User: The target is UPF0251 protein E3J35_00775, from Archaea: MPGGRRRRGRYRGRRWITEIPDQTFFQPRGLTPWQTNVITITLEELEALRLVDFQGHEQEDAAALMGVSRKTLWNDLKSARKKVATALIKGYAIQIEGGNYALRGEVW

The starting antibody Fv, numbered sequentially along each chain (H: heavy, L: light, target residues unprefixed), is: VH: EVKLVESGGGLVAPGGSLKLSCAASGFTYTPLIISWVRQTPEKRLEWVAYIESHRNKKYYPDTVKGRFTISRDNAKNTLYLQMSSLKSEDTAIYYCIRNYDNNAYWGQGTTLTVSS VL: DVLMTQTPLSLPVSLGDQASISCRSSQTLLNKYGINQVEWYLQKPGQSPKLLIYRASNRASGVPDRFSGSGSGTDFTLKISRVEAEDLGVYYCFQPLQDPPTFGGGTKLEIK

Backbone model:
């Protein structure tokens, strides 16, 4: 069906995302502020994880939902996966913030 | 190769002002807080100020409160310490510090001398 | 402020000796998760301080196993099993648990 695909092309690099999460900071217990390192995951990186790893979409479909190329989705996903793994292995905090995005429902 | 480089120290008269800088490089991840610590001529270490890397929460001990201001520029990966109303007891080597990867990194220090 | 009291102030040793440095805090440094928040630093002559021990007993990366930390609550000890020339300098304990973070006064480890 050719009619269901639409690019949100008014600005380059912006990604469509499902929602902004209620919780944006995650940290291990027992650390002082002095011992805490922070990894920033952007909203588009989180969306890549949501669509592919949480919801199980194929990468092509996730890219279409985000309004980006499959290569761009793959780069965001790879970055997000590495950041999560690093945080778990090294005991770092995760901050979710930033990025260039728009909410998928807002243009309706 | 993480690196911290302090600069801006010098000789200042009592009551004077000076701004210190600390450039950071090689850090893949940011500590929650970034700090200035000083070492007096008697070799005592004293925490001077800290700032959170993601919001503007700052802390100063009473000895410098109202006279010193910590700030940061995340785009330049640089920490600052604006000092005013300087006293002879502020004479020290000033270090910036980051905790990173279960270690603590200190720069080489920059020396402030407050003398008439 | 949490007072960190180190003893001795000066510790003369012969190379190969065991050395022991005490740090006592005016308040408990055991946090609500059961972790003792004490660090030990070594400052060698002409250098900035370097972390040796964090959370009372964990060696920082690159620190030889002849260094060990122990203690709980308000009473902490750094031990060096066999002192080498590169171990000489001033040792500081440090608490990052309570604001302001505070250092001990230092213990100078020097040749007899």
């Amino acid at each position: 069906m050719p009619g269901g695909r639409r690019r949100r092309g008014r600005y380059r690099g912006r990604r469509w995302i499902t929602e902004i999460p209620d919780q944006t900071f995650f940290q291990p217990r027992g650390l002082t502020p002095w011992q805490t390192n922070v990894i920033t995951i952007t909203l588009e990186e989180l969306e890549a994880l949501r669509l592919v790893d949480f919801q199980g979409h194929e990468q092509e479909d996730a890219a279409a939902l985000m309004g980006v190329s499959r290569k761009t989705l793959w780069n965001d996903l790879k970055s997000a996966r590495k950041k999560v793994a690093t945080a778990l292995i090294k005991g770092y905090a995760i901050q979710i913030e930033g990025g260039n995005y728009a909410l998928r429902g807002e243009v309706w | 190769e993480v690196k911290l480089v302090e600069s801006g120290g010098g000789l200042v008269a009592p009551g004077g002002s000076l701004k210190l800088s600390c450039a950071a490089s090689g850090f893949t991840y940011t500590p929650l807080i970034i700090s200035w610590v000083r070492q007096t001529p008697e070799k005592r270490l004293e925490w001077v100020a800290y700032i959170e890397s993601h919001r503007n929460k700052k802390y100063y001990p009473d000895t410098v409160k109202g006279r010193f201001t910590i700030s940061r520029d995340n785009a330049k990966n640089t920490l600052y310490l604006q000092m005013s109303s300087l006293k002879s007891e502020d004479t020290a080597i000033y270090y910036c510090i980051r905790n990173y990867d279960n270690n603590a990194y200190w720069g080489q220090g920059t020396t402030l001398t407050v003398s008439s | 402020d949490v007072l960190m009291t180190q003893t001795p102030l000066s510790l003369p040793v012969s190379l190969g000796d065991q050395a022991s440095i005490s740090c006592r805090s005016s308040q408990t440094l055991l946090n609500k998760y059961g972790i003792n928040q004490v660090e030990w630093y070594l400052q060698k002559p002409g250098q900035s301080p370097k972390l040796l021990i964090y959370r009372a007993s964990n060696r920082a990366s690159g620190v030889p196993d002849r260094f060990s930390g122990s203690g709980s609550g308000t009473d902490f000890t750094l031990k060096i099993s066999r002192v080498e020339a590169e171990d000489l300098g001033v040792y500081y304990c440090f608490q990052p648990l309570q604001d302001p973070p505070t250092f001990g006064g230092g213990t100078k480890l020097e040749i007899k």

Advisor: Every structure and binding outcome here is a computed prediction, not a measurement.

User: Should I expect T to I at position H:30, L to I at H:32, Y to F at H:50 and E to R at L:39 to boost binding?

Advisor: No, expect a steep decline. H:T30 and H:L32 originally pair their backbones with V38 and T36, H:Y50 rests against W34, and L:E39 grazes Q35. The variant has no reliable pose, leaving the cause unclear.

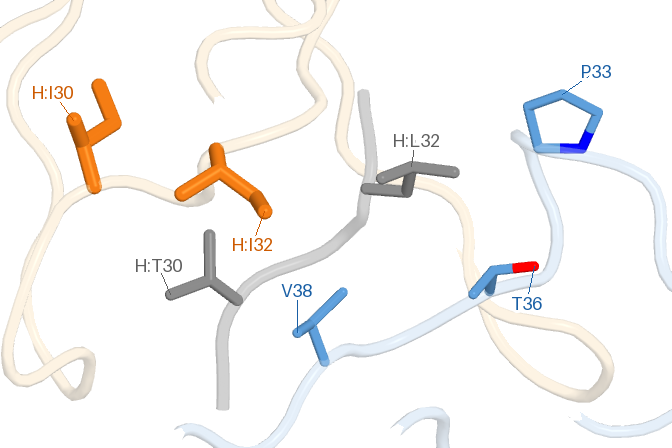
The isoleucines at H:30 and H:32, overlaid on the earlier pose near P33, T36 and V38, with old side chains gray, new ones orange and target residues blue. These views use one predicted model apiece and draw its polar contacts as dashes; only those that persist from model to model count as bonds in the text.

User: How would binding shift with Y to W at position H:29 and Y to F at H:50?

Advisor: It would probably not shift much. The tryptophan keeps I39 and T86 but trades Y92 for K83, while H:F50 touches P33 as well as W34. The binder repositions, and new packing by H:P31 may offset the lost backbone bonds to T36 and V38.

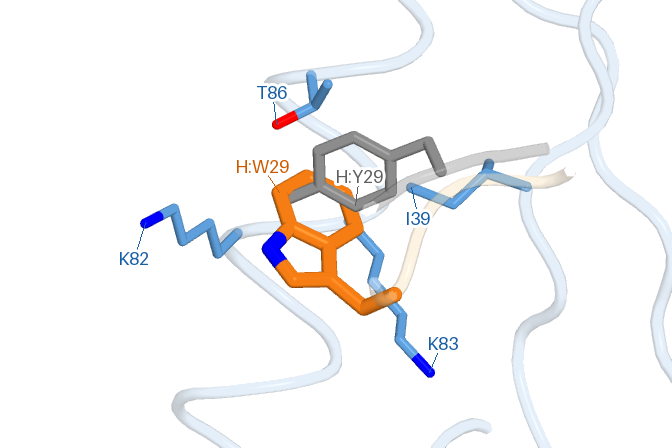
Y to W at H:29 near I39, K83 and T86, with the old binder overlaid on the new pose.

User: What consequence do L to M at position H:32 and N to D at H:99 have?

Advisor: Predicted binding becomes weaker, and the pose is uncertain. H:L32 normally packs against P33, T36 and V38, and H:N99 hydrogen-bonds to the W34 backbone. Aspartate cannot donate such a bond, though either substitution could be responsible.

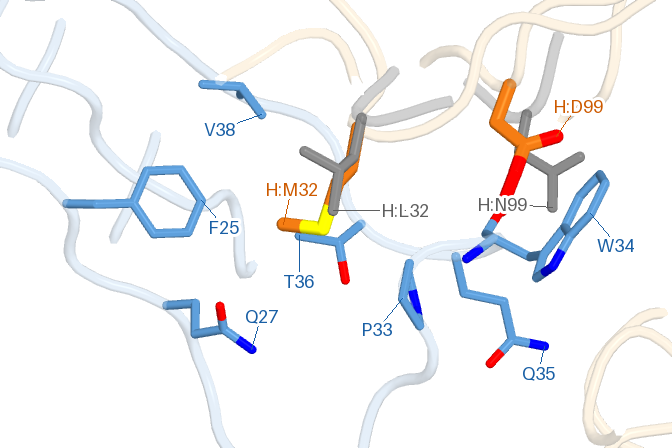
L to M at H:32 and N to D at H:99, near P33, W34, T36 and V38.

User: Suppose I introduce H to P at position H:54 and Y to K at L:33. What happens?

Advisor: Modelled binding decreases. H:H54 only brushes Q95 and E97, whereas L:Y33 lies against R29 and G30. Lysine might be repelled by R29, but no dependable pose supports that inference.

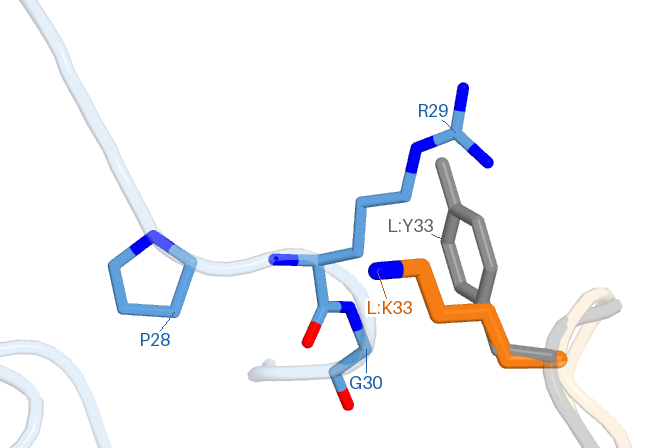
Y to K at L:33, overlaid on the earlier pose near R29 and G30.

User: Say we engineer P to L at position H:31, Y to H at H:50, N to R at H:99 and Y to M at L:33. Gain, loss or no real change?

Advisor: A predicted loss. The substitutions replace two W34 partners, H:Y50 and H:N99, and the ring against R29. Without a trustworthy pose, their new contacts are unknown.

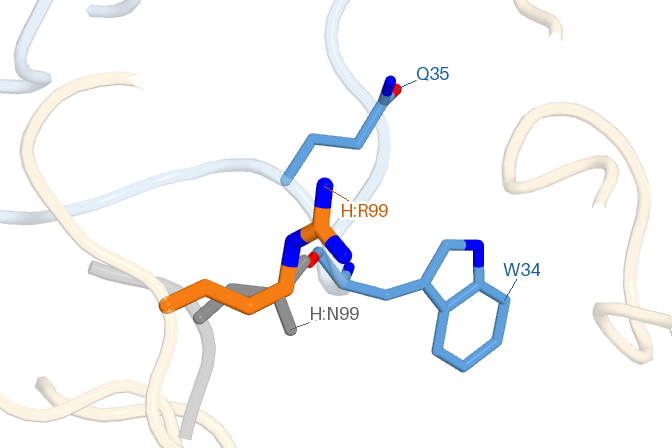
N to R at H:99, near W34 and Q35.

User: What is the expected affinity change for N to G at position H:99 with I to Y at L:35?

Advisor: A large predicted increase, so this becomes the working design. Glycine gives up the side-chain contacts with W34 but keeps the backbone bond to N37. L:Y35 reaches R29 as well as G30. H:Y29 and H:T30 gain contacts with N37, although two light-chain bonds to G30 disappear. Removing a side chain may let the target loop settle better, but the tyrosine could matter too.

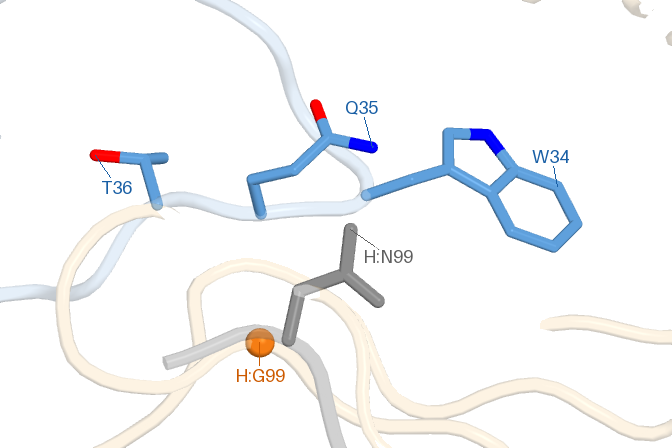
N to G at H:99, near W34, Q35 and T36.

User: Should I expect a boost from S to L at position H:35, G to H at H:99, F to Y at L:94 and P to M at L:101?

Advisor: No, expect a decline. H:L35 and L:Y94 still touch W34, and H:H99 adds contacts with W34 and Q35. However, L:M101 loses the proline's hold on W34, and H:T30 loses its N37 bond. The extra bulk may displace the loop.

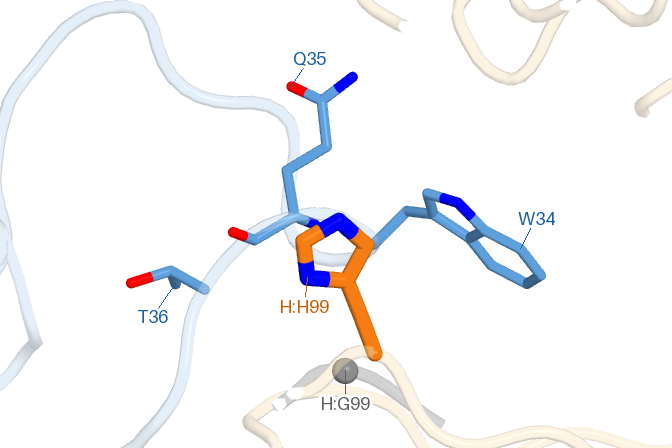
G to H at H:99, near W34, Q35 and T36.

User: How would binding shift with T to Q at position H:30, I to R at H:33, G to L at H:99 and Q to M at L:37?

Advisor: It would likely weaken sharply, with no convincing pose. Arginine puts charge where H:I33 packs against P33 and W34, leucine may crowd H:99, and methionine cannot reproduce the bond from L:Q37 to the L31 backbone.

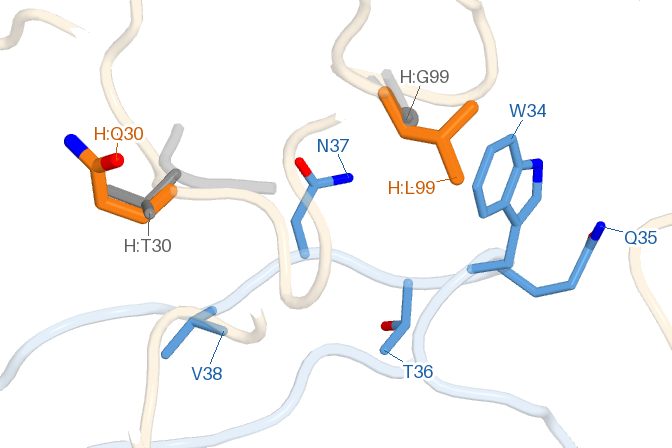
G to L at H:99 and T to Q at H:30, near target residues W34 through V38.

User: What consequence do T to M at position H:30 and I to W at H:33 have?

Advisor: Essentially none is predicted, so the working design stands. H:M30 retains the backbone bonds to N37 and V38 and adds V38 packing. H:W33 covers P33 and W34 as isoleucine does. Elsewhere, one Q35 bond replaces another.

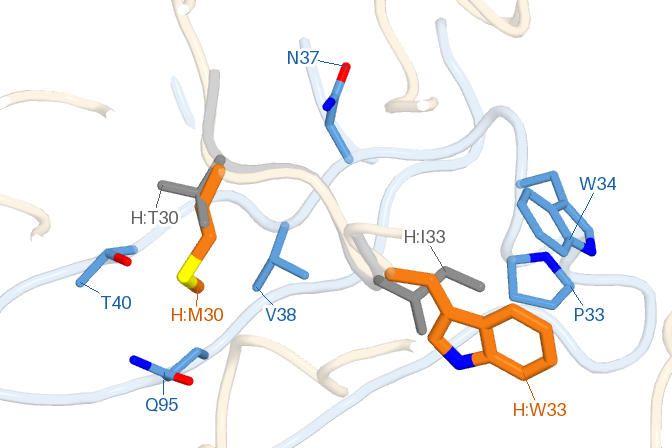
T to M at H:30 and I to W at H:33, near P33, W34, N37 and V38.

User: Suppose I introduce Y to I at position H:50, Y to L at H:100, N to E at H:103 and E to M at L:39. What happens?

Advisor: Predicted binding decreases greatly, and no clear pose emerges. In the working design, Q35 hydrogen-bonds to the H:Y100 backbone and the L:E39 side chain. Methionine cannot replace the latter bond, one possible contributor.

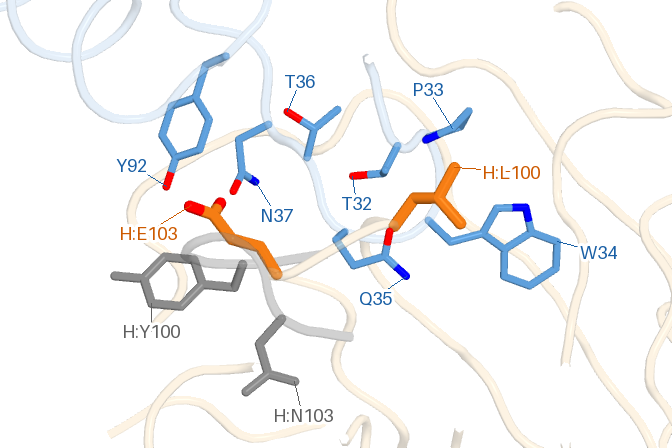
Y to L at H:100 and N to E at H:103, overlaid on the earlier pose near W34, Q35 and N37.

User: Say we engineer I to T at position H:33, G to S at H:99, N to S at H:102 and F to H at L:94. Gain, loss or no real change?

Advisor: A large predicted loss. H:I33 and L:F94 give W34 nonpolar surroundings, and H:N102 bonds to the K90 backbone. More polar neighbours may suit W34 poorly, though the pose is too uncertain to tell.

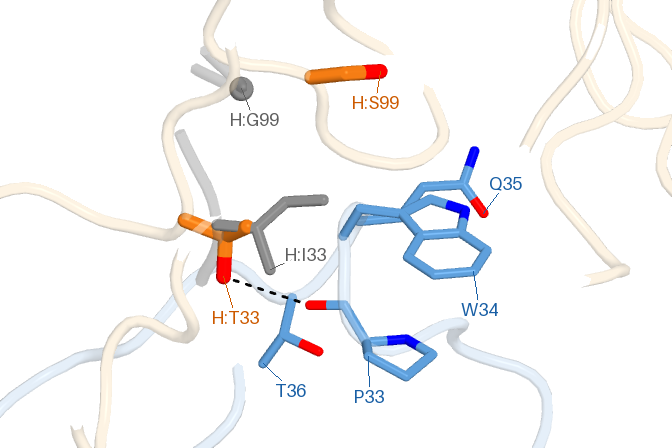
I to T at H:33 and G to S at H:99, near P33 and W34.

User: What is the expected affinity change for L to I at position H:32 with F to W at L:94?

Advisor: A predicted decrease. H:I32 keeps the leucine's contacts and adds N37, and L:W94 still meets W34. That target ring gains H:Y50 but loses H:V37, H:W47 and H:I97, so it may sit less deeply between the chains.

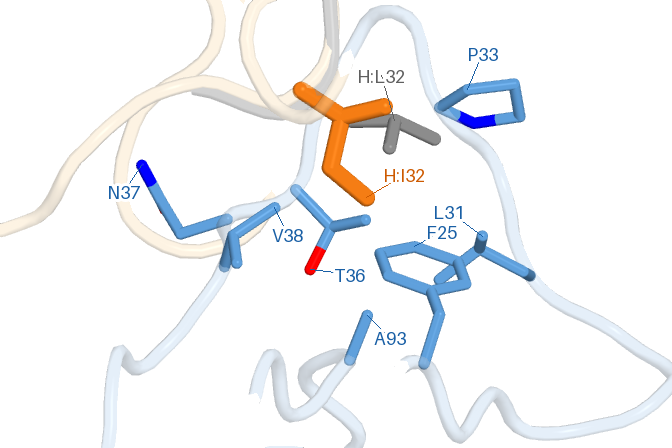
L to I at H:32, near L31, P33, T36, N37 and V38.

User: Should I expect a boost from H to Q at position H:54, I to V at H:97, Y to R at L:33 and R to Y at L:55?

Advisor: No, expect a marked decline, with no reliable pose. The original residues touch F25, W34, R29 and G30, respectively. Plausible costs include losing L:R55's bond to the G30 backbone and placing another positive charge beside R29.

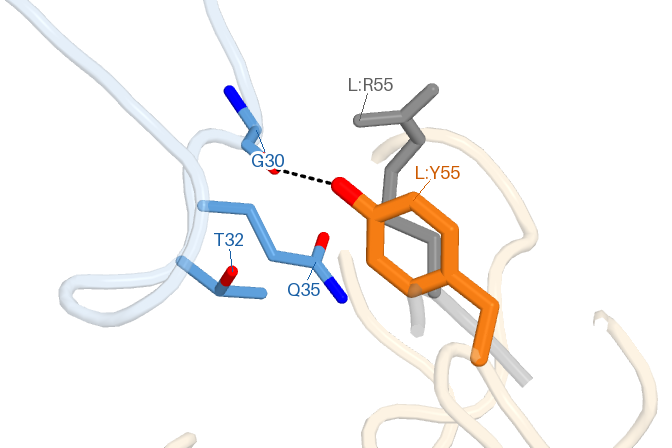
R to Y at L:55, near G30, T32 and Q35.

User: How would binding shift with L to I at position H:32, N to H at H:102, Y to D at L:33 and F to W at L:94?

Advisor: It would probably strengthen, making this the working design. H:I32 again adds N37, and L:W94 touches W34. H:H102 keeps the K90 bond and pairs its backbone with Q35, while L:D33 forms a salt bridge with R29. Since the H:32 and L:94 pair alone is unfavorable, the difference comes from H:H102, L:D33 or both. The Q35 pairing also appears with that pair alone, so the salt bridge is the more distinctive addition.

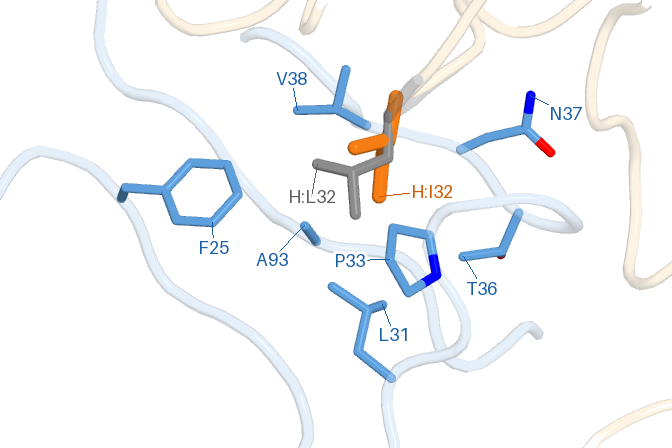
L to I at H:32, near L31, P33, T36, N37 and V38.

User: What consequence do I to Y at position H:33, H to T at H:102, A to N at H:104 and Y to S at L:54 have?

Advisor: Predicted binding becomes much weaker. H:Y33 preserves the packing on P33 and W34, and H:104 stays peripheral. But H:T102 loses both the Q35 and K90 bonds, and the small L:S54 leaves T32 and only skims Q35, which plausibly loosens the grip.

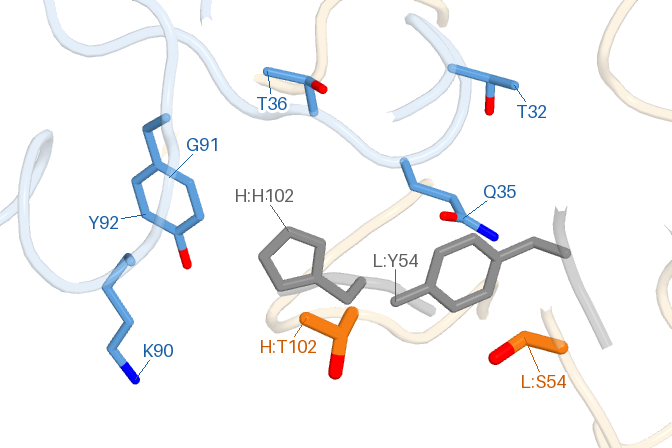
H to T at H:102 and Y to S at L:54, near T32, Q35 and K90.

User: Suppose I introduce E to I at position H:52, G to N at H:99, Y to E at H:100 and H to N at H:102. What happens?

Advisor: Modelled binding decreases substantially. H:52 has no stable contact either way, and H:100 remains marginal. H:N99 adds a bond to N37, but H:N102 loses the Q35 and K90 bonds, and H:I32 slips off L31 and N37. Those losses seem to outweigh the gain.

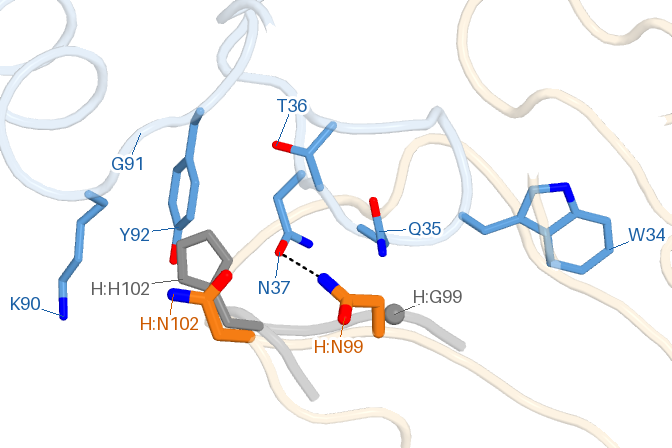
G to N at H:99 and H to N at H:102, near Q35, N37 and K90.

User: Say we engineer S to T at position H:53, Y to M at L:54, W to I at L:94 and P to A at L:96. Gain, loss or no real change?

Advisor: A predicted gain, giving a new working design. H:53 stays off the target, and L:M54 preserves the packing on T32 and Q35. L:I94 leaves W34 and L:A96 hardly reaches it, while H:Y100 engages Q35 and N37 and H:D101 packs against Y92. Smaller side chains may let the heavy chain's third binding loop seat better, but no substitution can be credited alone.

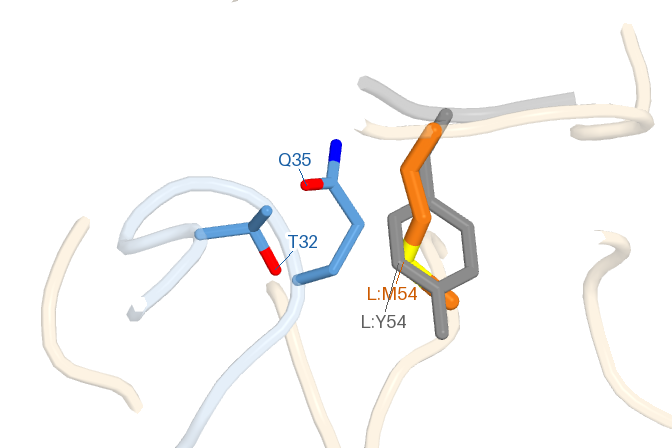
Y to M at L:54, near T32 and Q35.

User: What is the expected affinity change for P to Y at position H:31, Y to D at H:50, N to I at H:103 and Y to R at L:35?

Advisor: A large predicted decrease. H:Y31 adds packing on W34, Q35 and N37, and H:D50 still touches W34, though with a charged group. H:103 and H:Y100 both lose their backbone bonds to Q35, and L:R35 leaves R29 and G30, possibly through charge repulsion.

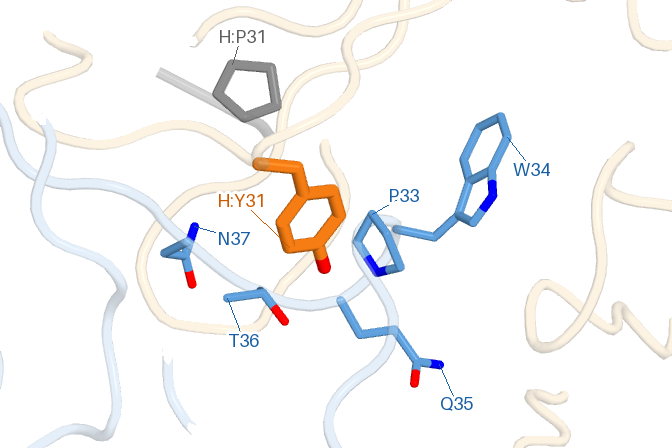
P to Y at H:31, near W34, Q35 and N37.

User: Which design is best overall, and what does this target want?

Advisor: The round 17 design, which also carries forward rounds 6 and 14, is predicted to bind far better than the start: VH: EVKLVESGGGLVAPGGSLKLSCAASGFTYTPIIISWVRQTPEKRLEWVAYIETHRNKKYYPDTVKGRFTISRDNAKNTLYLQMSSLKSEDTAIYYCIRGYDHNAYWGQGTTLTVSS VL: DVLMTQTPLSLPVSLGDQASISCRSSQTLLNKDGYNQVEWYLQKPGQSPKLLIMRASNRASGVPDRFSGSGSGTDFTLKISRVEAEDLGVYYCIQALQDPPTFGGGTKLEIK

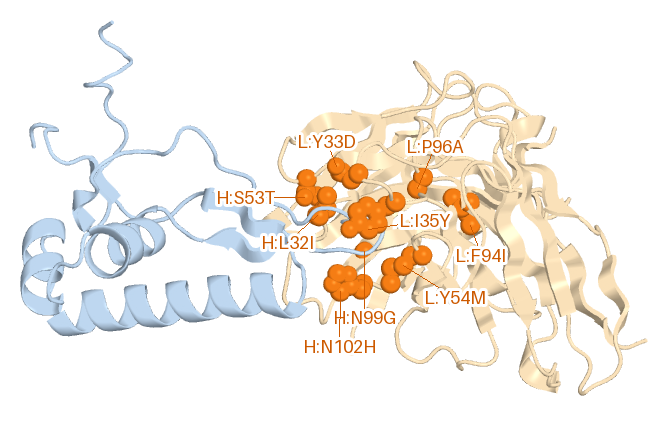
The final complex, with the target pale blue, the binder pale orange and side chains that differ from the start as orange spheres.

The predictions favor a binder that grips the target from R29 to I39, largely through backbone hydrogen bonds: H:30 with V38, H:32 with T36, H:101 with N37, and H:100, H:102 and H:103 with Q35. They favor nonpolar or aromatic packing from H:Y29 on I39 and Y92, H:I32 on P33 and V38, and H:I33, H:Y50 and L:P101 around W34, with glycine leaving room at H:99.

Polar side chains complete the modelled interface: H:D101 bonds to Y92, H:H102 to K90, L:E39 to Q35 and L:R55 to G30. Tyrosine at L:35 covers R29 and G30, and methionine or tyrosine at L:54 covers T32 and Q35. Aspartate at L:33 complements R29, although its salt bridge is not evident in the final model.

Although these lessons come from combined substitutions, the predictions argue against larger residues at H:99, positive charge near R29, charged side chains against W34, and changes that break the backbone pairing with Q35.